The target is riboflavin kinase from Candidatus Woesearchaeota.

Target sequence: MKITGIVFSGLKEASVYMRMPEYKEKFNSALGFVPFEGTLNLKISDEDTLQVAKLEPITIEGFSIGEKKFGAVTCHKVIVAGKKCAIIVAENSRYKKYNISAIEIAAPVSMREYLNVKDGDSVEVELLGI

Starting minibinder: MSLRLRIYDAAIEFLKKRGADSAKYMMAFPHPMAKIVAKAKTVEQLQAVLKELKEKGGLPDDATPEEREVFDEALDALLKEFQ

Computed backbone of the complex, before any changes:
Amino acid sequence: MKITGIVFSGLKEASVYMRMPEYKEKFNSALGFVPFEGTLNLKISDEDTLQVAKLEPITIEGFSIGEKKFGAVTCHKVIVAGKKCAIIVAENSRYKKYNISAIEIAAPVSMREYLNVKDGDSVEVELLGI
Amino acid sequence: MSLRLRIYDAAIEFLKKRGADSAKYMMAFPHPMAKIVAKAKTVEQLQAVLKELKEKGGLPDDATPEEREVFDEALDALLKEFQ
Repeated sequence: MKITGIVFSGLKEASVYMRMPEYKEKFNSALGFVPFEGTLNLKISDEDTLQVAKLEPITIEGFSIGEKKFGAVTCHKVIVAGKKCAIIVAENSRYKKYNISAIEIAAPVSMREYLNVKDGDSVEVELLGI
Repeated sequence: MSLRLRIYDAAIEFLKKRGADSAKYMMAFPHPMAKIVAKAKTVEQLQAVLKELKEKGGLPDDATPEEREVFDEALDALLKEFQ
């Protein structure tokens, strides 16, 4: 199944996790690639949000580094322009807080550069196992 | 249809019947739903996981009272669907 999203400059919640060496190791183990330190953010329809929610989840459990606590992250494997990517959702996602139907996509490269896309452009995402 | 898809479809149907914003709530509960589908490979395992979540909770500490109520009702709906 394929969905189409519109590129926007998102809240960058997931990219915070991507910069941390500890998360890079956990993402690599869970997804089979080390994510680029930025995400591709896409606005999607409410109906497509329901399809994304049904994807097989891969959970990176929360953990602590000293006194700092980091929440769980749920991942869903997807394909974008032939690249193995993942939709990632933090436990305390701000998209939930602001009631925005959007997804963040982690990839092994900058997807903005790879696709040569900017805000307002359309991107197709292939959903797996649905 | 896989058990995972049956679980998600039942939850979405419950939310729609309740008049809730199903897209919002399905994305609000990604971690609890992931726990359910990871542990529940059979209906019997599903019933056990749902009962555990009702007893111990499964939402983040910052979940609102409304979110907790909707989630608890969703767990009840799933228990009823998969008797």

All structures and outcomes described here are model predictions, and none comes from an experiment.

## Step 1: D9M

The binder mutation D9M makes predicted binding much weaker than in the starting design, which remains the current lead. D9, in the binder's first helix, forms a salt bridge with target K54, whereas the variant cannot be placed reliably on the target. Methionine probably fails to supply the polar partner this lysine needs.

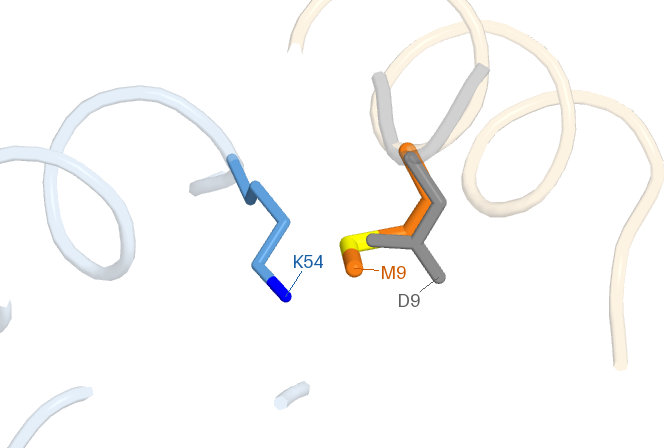
D9M overlaid on the earlier pose, with the old side chain gray, the new one orange and target K54 blue. Only one of the repeated predictions is pictured each time, with dashes for its possible hydrogen bonds; the text goes by what most predictions agree on, which may be fewer bonds.

## Step 2: R4L+Y8I

With R4L+Y8I, predicted binding is much weaker. In helix 1, R4 hydrogen-bonds to the backbone of target K54 and G129 and touches L55 and E56, while Y8 lies against K54. The variant has no dependable binding mode. It gives up both hydrogen-bond donors and an aromatic ring, and these losses cannot be separated.

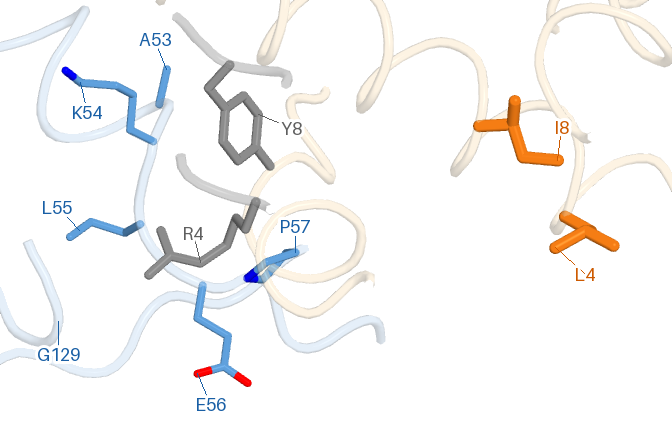
R4L+Y8I overlaid on the earlier pose, near target K54, L55, E56 and G129.

## Step 3: M26W+H31E

M26W+H31E also weakens predicted binding sharply. In the binder's second helix, M26 rests on target L50 and A53, and H31 meets target A72. The variant's position is uncertain. Tryptophan may be too bulky, or glutamate may be repelled by nearby target E91.

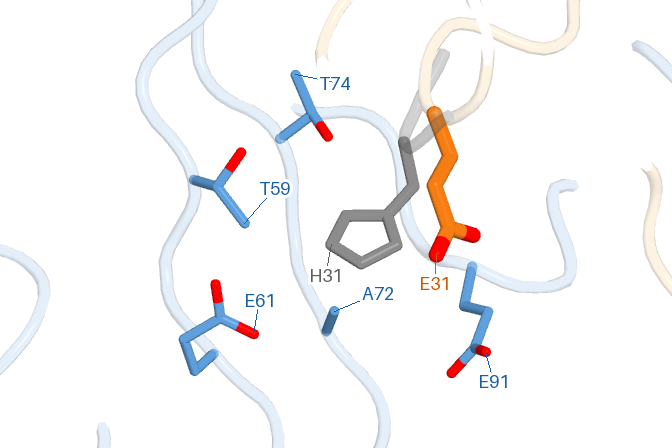
H31E with target T59, E61, A72, T74 and E91.

## Step 4: S22T

Predicted binding is weaker with S22T. Both serine and threonine touch target L50 from helix 2, so the contacts do not explain the drop. Threonine's branched side chain may fit less well here, and it is generally a poor helix former.

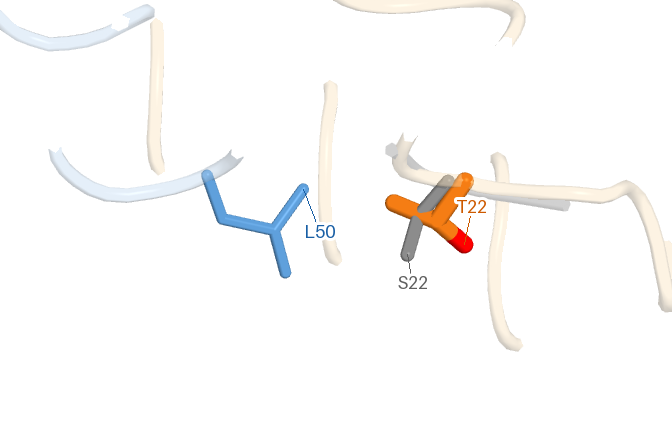
S22T beside target L50.

## Step 5: H31N+P60R

H31N+P60R leaves predicted binding about the same, and the lead is unchanged. N31 trades contact with target A72 for hydrogen bonds to target T74 and E91. In a binder loop, R60 keeps proline's contact with E91 and hydrogen-bonds to target N92, but approaches the like charge of target K96. Binder L5 also settles against target K54. Repulsion and the cost of desolvating polar groups may cancel the gains.

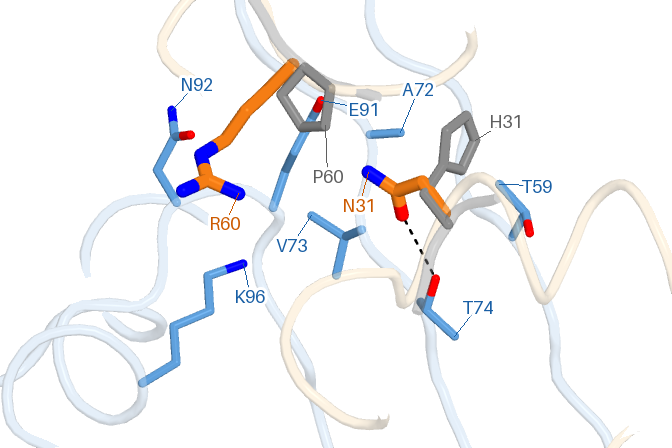
H31N+P60R with target A72, T74, E91, N92 and K96.

## Step 6: L5S+P60E

For L5S+P60E, predicted binding is weaker. L5, in helix 1, only grazes target K54, G129 and I130, and serine makes no lasting contact. E60 still touches target E91, and binder K24 and P30 gain contacts with target Y95 and E91, respectively. Pairing two glutamates may be costly, as may removing a helix-favoring leucine.

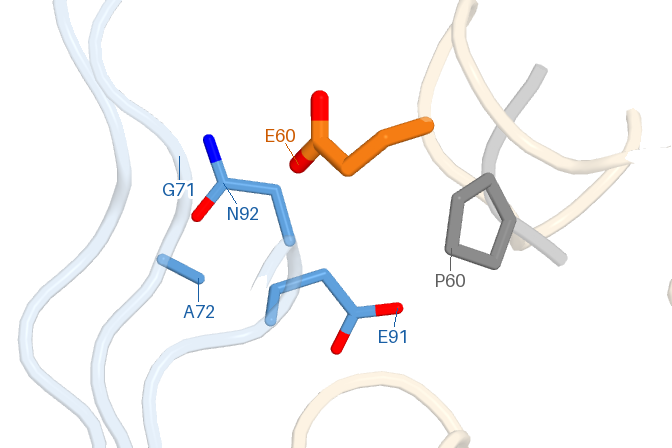
P60E near target A72, E91 and N92.

## Step 7: S22F+M26E

Predicted binding falls steeply with S22F+M26E, and no reliable complex emerges. Both original residues touch target L50, and M26 also reaches target A53. Phenylalanine could crowd a site that held a small residue, while glutamate would put a charge against nonpolar side chains. Either could account for the result.

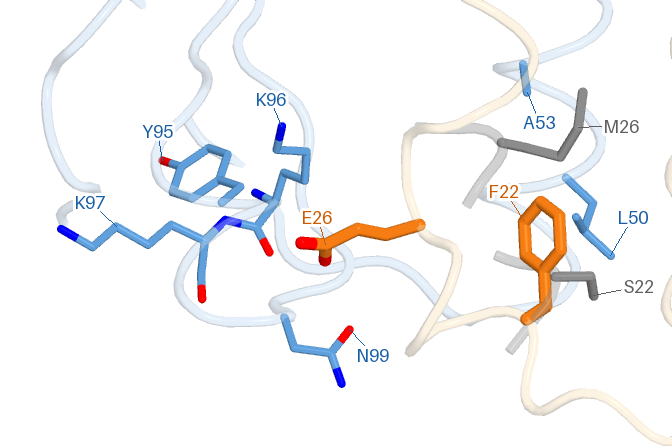
S22F+M26E overlaid on the earlier pose, near target L50, A53 and K96.

## Step 8: D9N+S22A

D9N+S22A gives stronger predicted binding and becomes the current lead. N9 replaces the salt bridge to target K54 with a hydrogen bond, A22 keeps the contact with target L50, and binder L5 now lies against K54. A neutral polar group appears to be enough at position 9, and alanine plausibly suits both the helix and the nonpolar leucine. Neither mutation is tested alone, so the gain belongs to the pair.

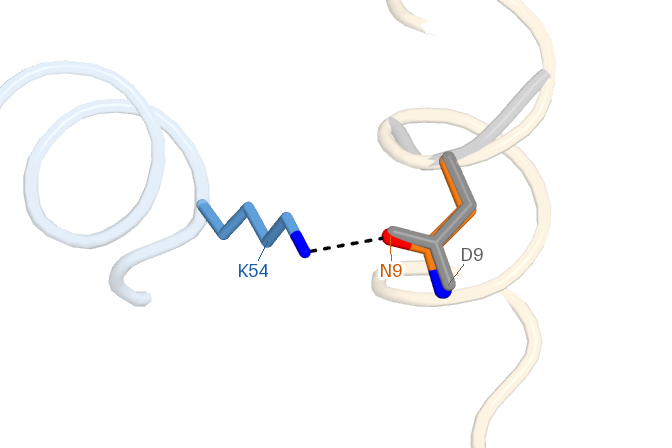
D9N beside target K54.

## Step 9: D62S

Predicted binding is essentially unchanged by D62S, which is not kept. This binder loop position exchanges a salt bridge with target K96 for a hydrogen bond to target N92, and binder P30 gains contact with target T74. The salt bridge seems replaceable.

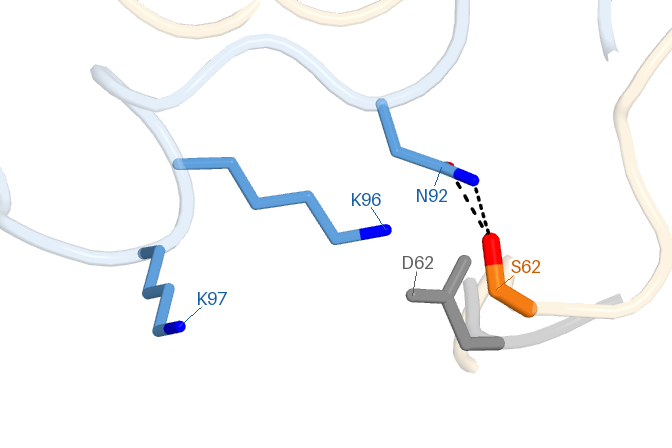
D62S with target N92, K96 and K97.

## Step 10: D21I

D21I makes predicted binding much weaker. D21, in the loop before binder helix 2, sits near the like charge of target D46, yet removing that charge leaves the binder without a trustworthy placement. The contacts do not explain this. Aspartate often caps the start of a helix, a role isoleucine could not fill.

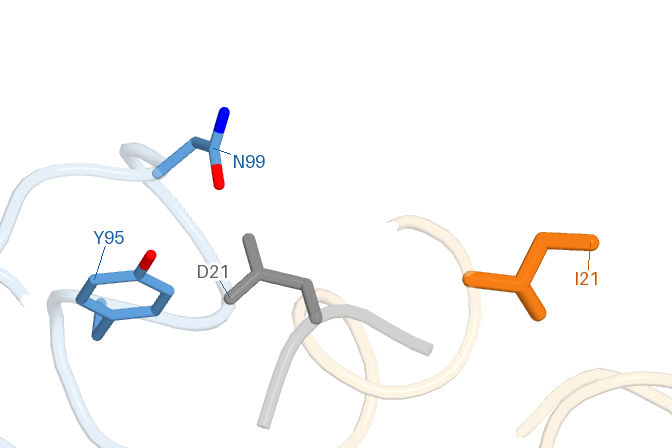
D21I overlaid on the earlier pose, with target Y95 and N99.

## Step 11: R4E+A22P

With R4E+A22P, predicted binding is far weaker and the binding mode is unresolved. Glutamate cannot donate arginine's hydrogen bonds to the target backbone, and it brings a negative charge near target E56. Proline may distort helix 2 where A22 meets target L50. The step does not show which matters more.

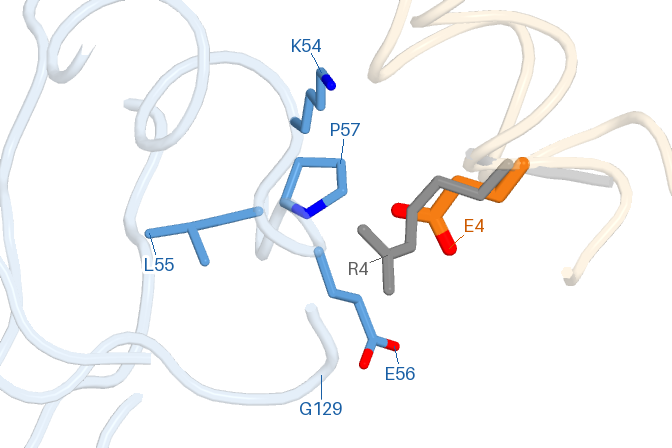
R4E overlaid on the earlier pose, near target K54, E56 and G129.

## Step 12: P30A

P30A strengthens predicted binding and joins D9N+S22A in the current lead. Alanine touches target V89 just as proline does, and binder M27 loses its contact with target A53, so added contact is not the explanation. Position 30 lies within helix 2, where restoring a backbone amide hydrogen may let the helix sit more favorably.

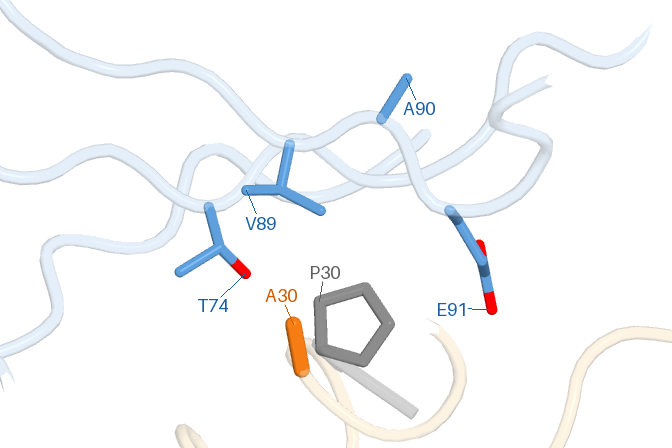
P30A with target T74, V89, A90 and E91.

## Step 13: M27N+H31M

Predicted binding is weaker for M27N+H31M. Position 27, in helix 2, leaves target T49 and V89 for K96, while position 31 moves from target A72 to E91. Binder A30 loses target V89 and binder P60 loses target E91, although binder R4 and K24 gain target L55 and N99, respectively. Uncovering the hydrophobic V89 is a plausible cost, but neither mutation is isolated.

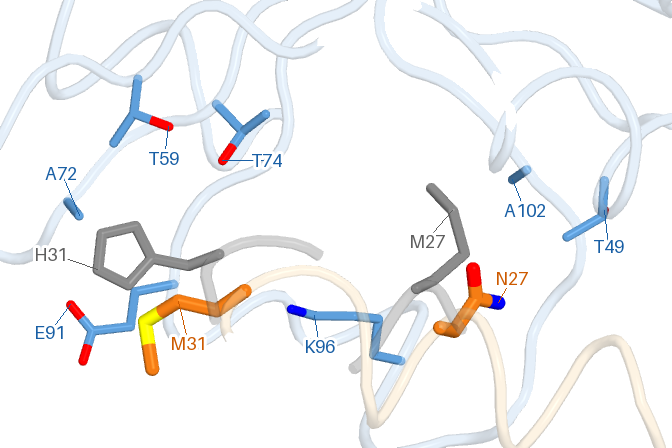
M27N+H31M with target T49, A72, E91 and K96.

## Step 14: A23K

A23K has no clear effect on predicted binding and is not adopted. In helix 2, lysine keeps alanine's contacts with target D46 and T49, reaches target L50 and forms a salt bridge with D46. Binder D21 is no longer close to D46, and binder M27 regains target A53. However, binder M26 loses A53 and binder A30 loses target V89, which may offset the improved electrostatics.

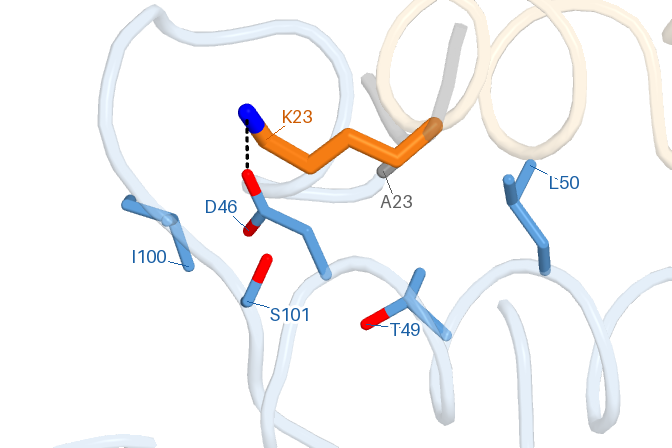
A23K with target D46, T49 and L50.

## Step 15: Y8D

Y8D makes predicted binding much weaker, with no dependable placement of the binder. Y8 lies against target K54, probably covering the lysine's hydrocarbon chain. Aspartate offers an opposite charge but little such surface. The loss of this ring might also explain step 2, where isoleucine replaces it.

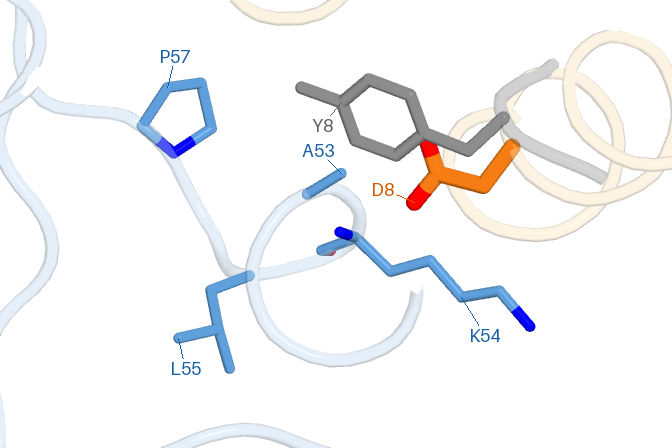
Y8D overlaid on the earlier pose, near target A53, K54, L55 and P57.

## Step 16: P60S

Predicted binding holds level with P60S, so the lead keeps its proline. Serine preserves the contact with target E91 and adds a hydrogen bond to target N92. As in step 5, a bond to N92 brings no net benefit, perhaps because water serves that residue equally well.

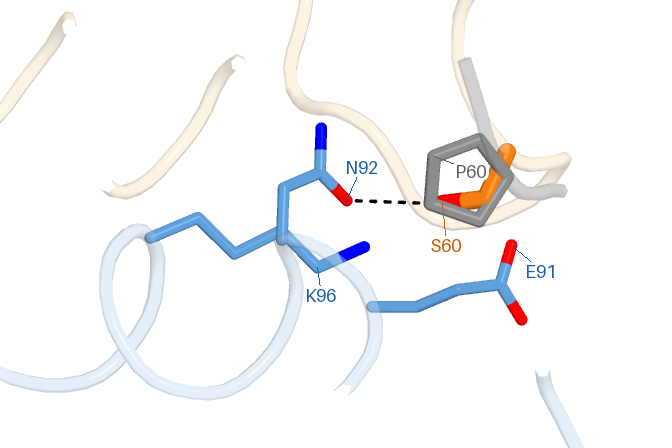
P60S with target E91, N92 and K96.

## Step 17: L5M+A23Q

L5M+A23Q yields weaker predicted binding. M5 touches target K54 as leucine does. Q23 keeps target D46 and T49, adds L50 and hydrogen-bonds to D46, while binder D21 is no longer near D46. These contacts do not account for the decline. Since position 23 accepts the long lysine, size alone is an unlikely cause, and L5M may contribute.

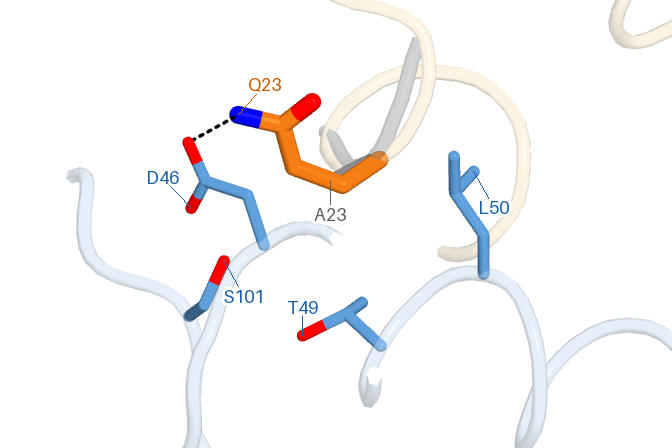
A23Q with target D46, T49 and L50.

## Step 18: R4N+K24G

With R4N+K24G, predicted binding stays about the same, and the pair is not kept. Position 4 loses its hydrogen bonds to the backbone of target K54 and G129 and its contact with E56. K24, in helix 2, only brushes target N99, and glycine makes no lasting contact. Binder A22 also loses target L50. Arginine thus appears dispensable, suggesting that the losses in steps 2 and 11 come from the accompanying mutations or the particular replacements.

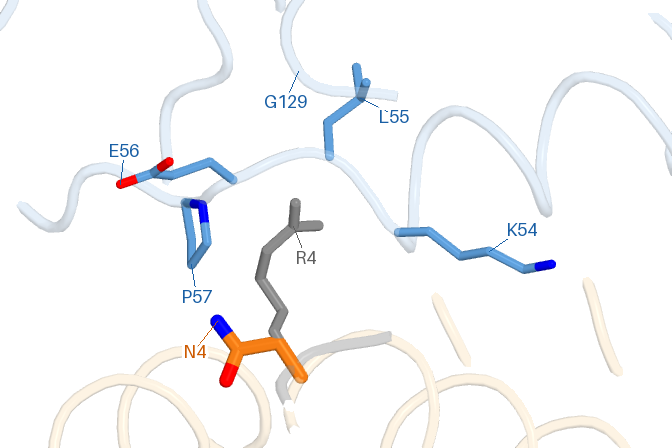
R4N near target K54, E56 and G129.

## Step 19: D62Q

D62Q makes little difference to predicted binding and is not retained. In the current lead, D62 only skims target N92, whereas Q62 forms a hydrogen bond with target R94 that involves backbone atoms. This loop position again seems to contribute little.

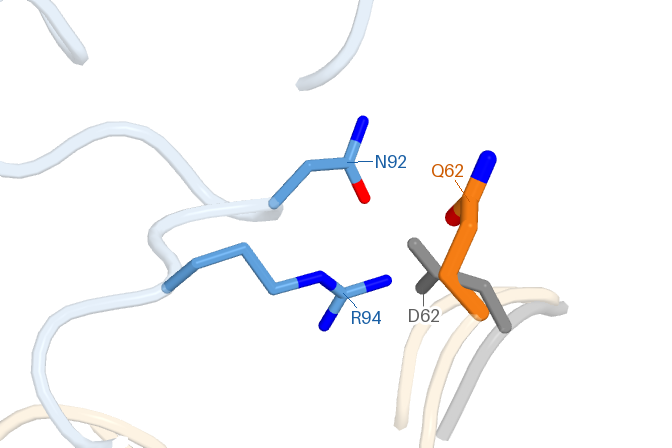
D62Q with target N92 and R94.

## Final design and target preferences

The best design overall is the lead from step 12, carrying D9N+S22A+P30A. Its predicted binding is much stronger than that of the starting design, and its interface is modelled with confidence.

Final minibinder: MSLRLRIYNAAIEFLKKRGADAAKYMMAFAHPMAKIVAKAKTVEQLQAVLKELKEKGGLPDDATPEEREVFDEALDALLKEFQ

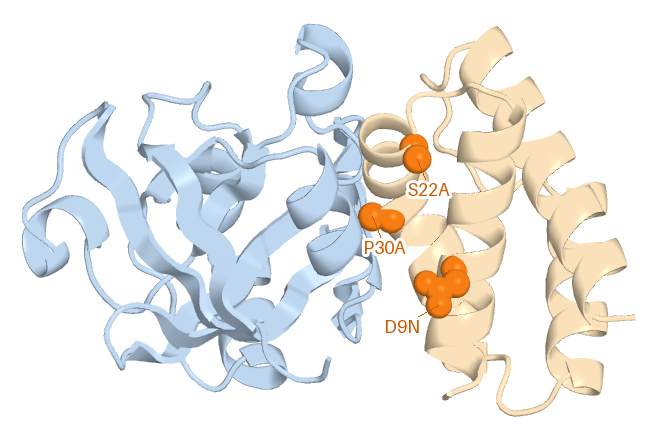
The whole final complex, with the target pale blue, the binder pale orange and the side chains that differ from the start as orange spheres.

The predictions favor a binder whose first helix surrounds target K54, with an aromatic ring at position 8, a hydrogen-bond acceptor such as asparagine or aspartate at 9, and nonpolar support from L5 and I12. Y8D and D9M each cause a large predicted loss on their own.

Along helix 2, they favor small, helix-forming residues at positions 22 and 30, facing target L50 and V89. Between these, M26 covers target L50 and A53, and M27 covers target T49 and V89. Flexible nonpolar side chains seem suitable there, although both methionines are changed only in pairs of mutations. Binder H31 meets target A72, and binder A34 and V37, neither of them varied, rest on target P57.

The predictions argue against branched or bulky residues at binder position 22, proline at 30 and isoleucine in place of D21. More tentatively, they disfavor acidic residues at 31 and 60, near target E91. Added salt bridges or hydrogen bonds from positions 23, 31, 60 and 62 bring no predicted gain. What the predictions favor is a polar partner for target K54, close nonpolar contact and an uninterrupted second helix.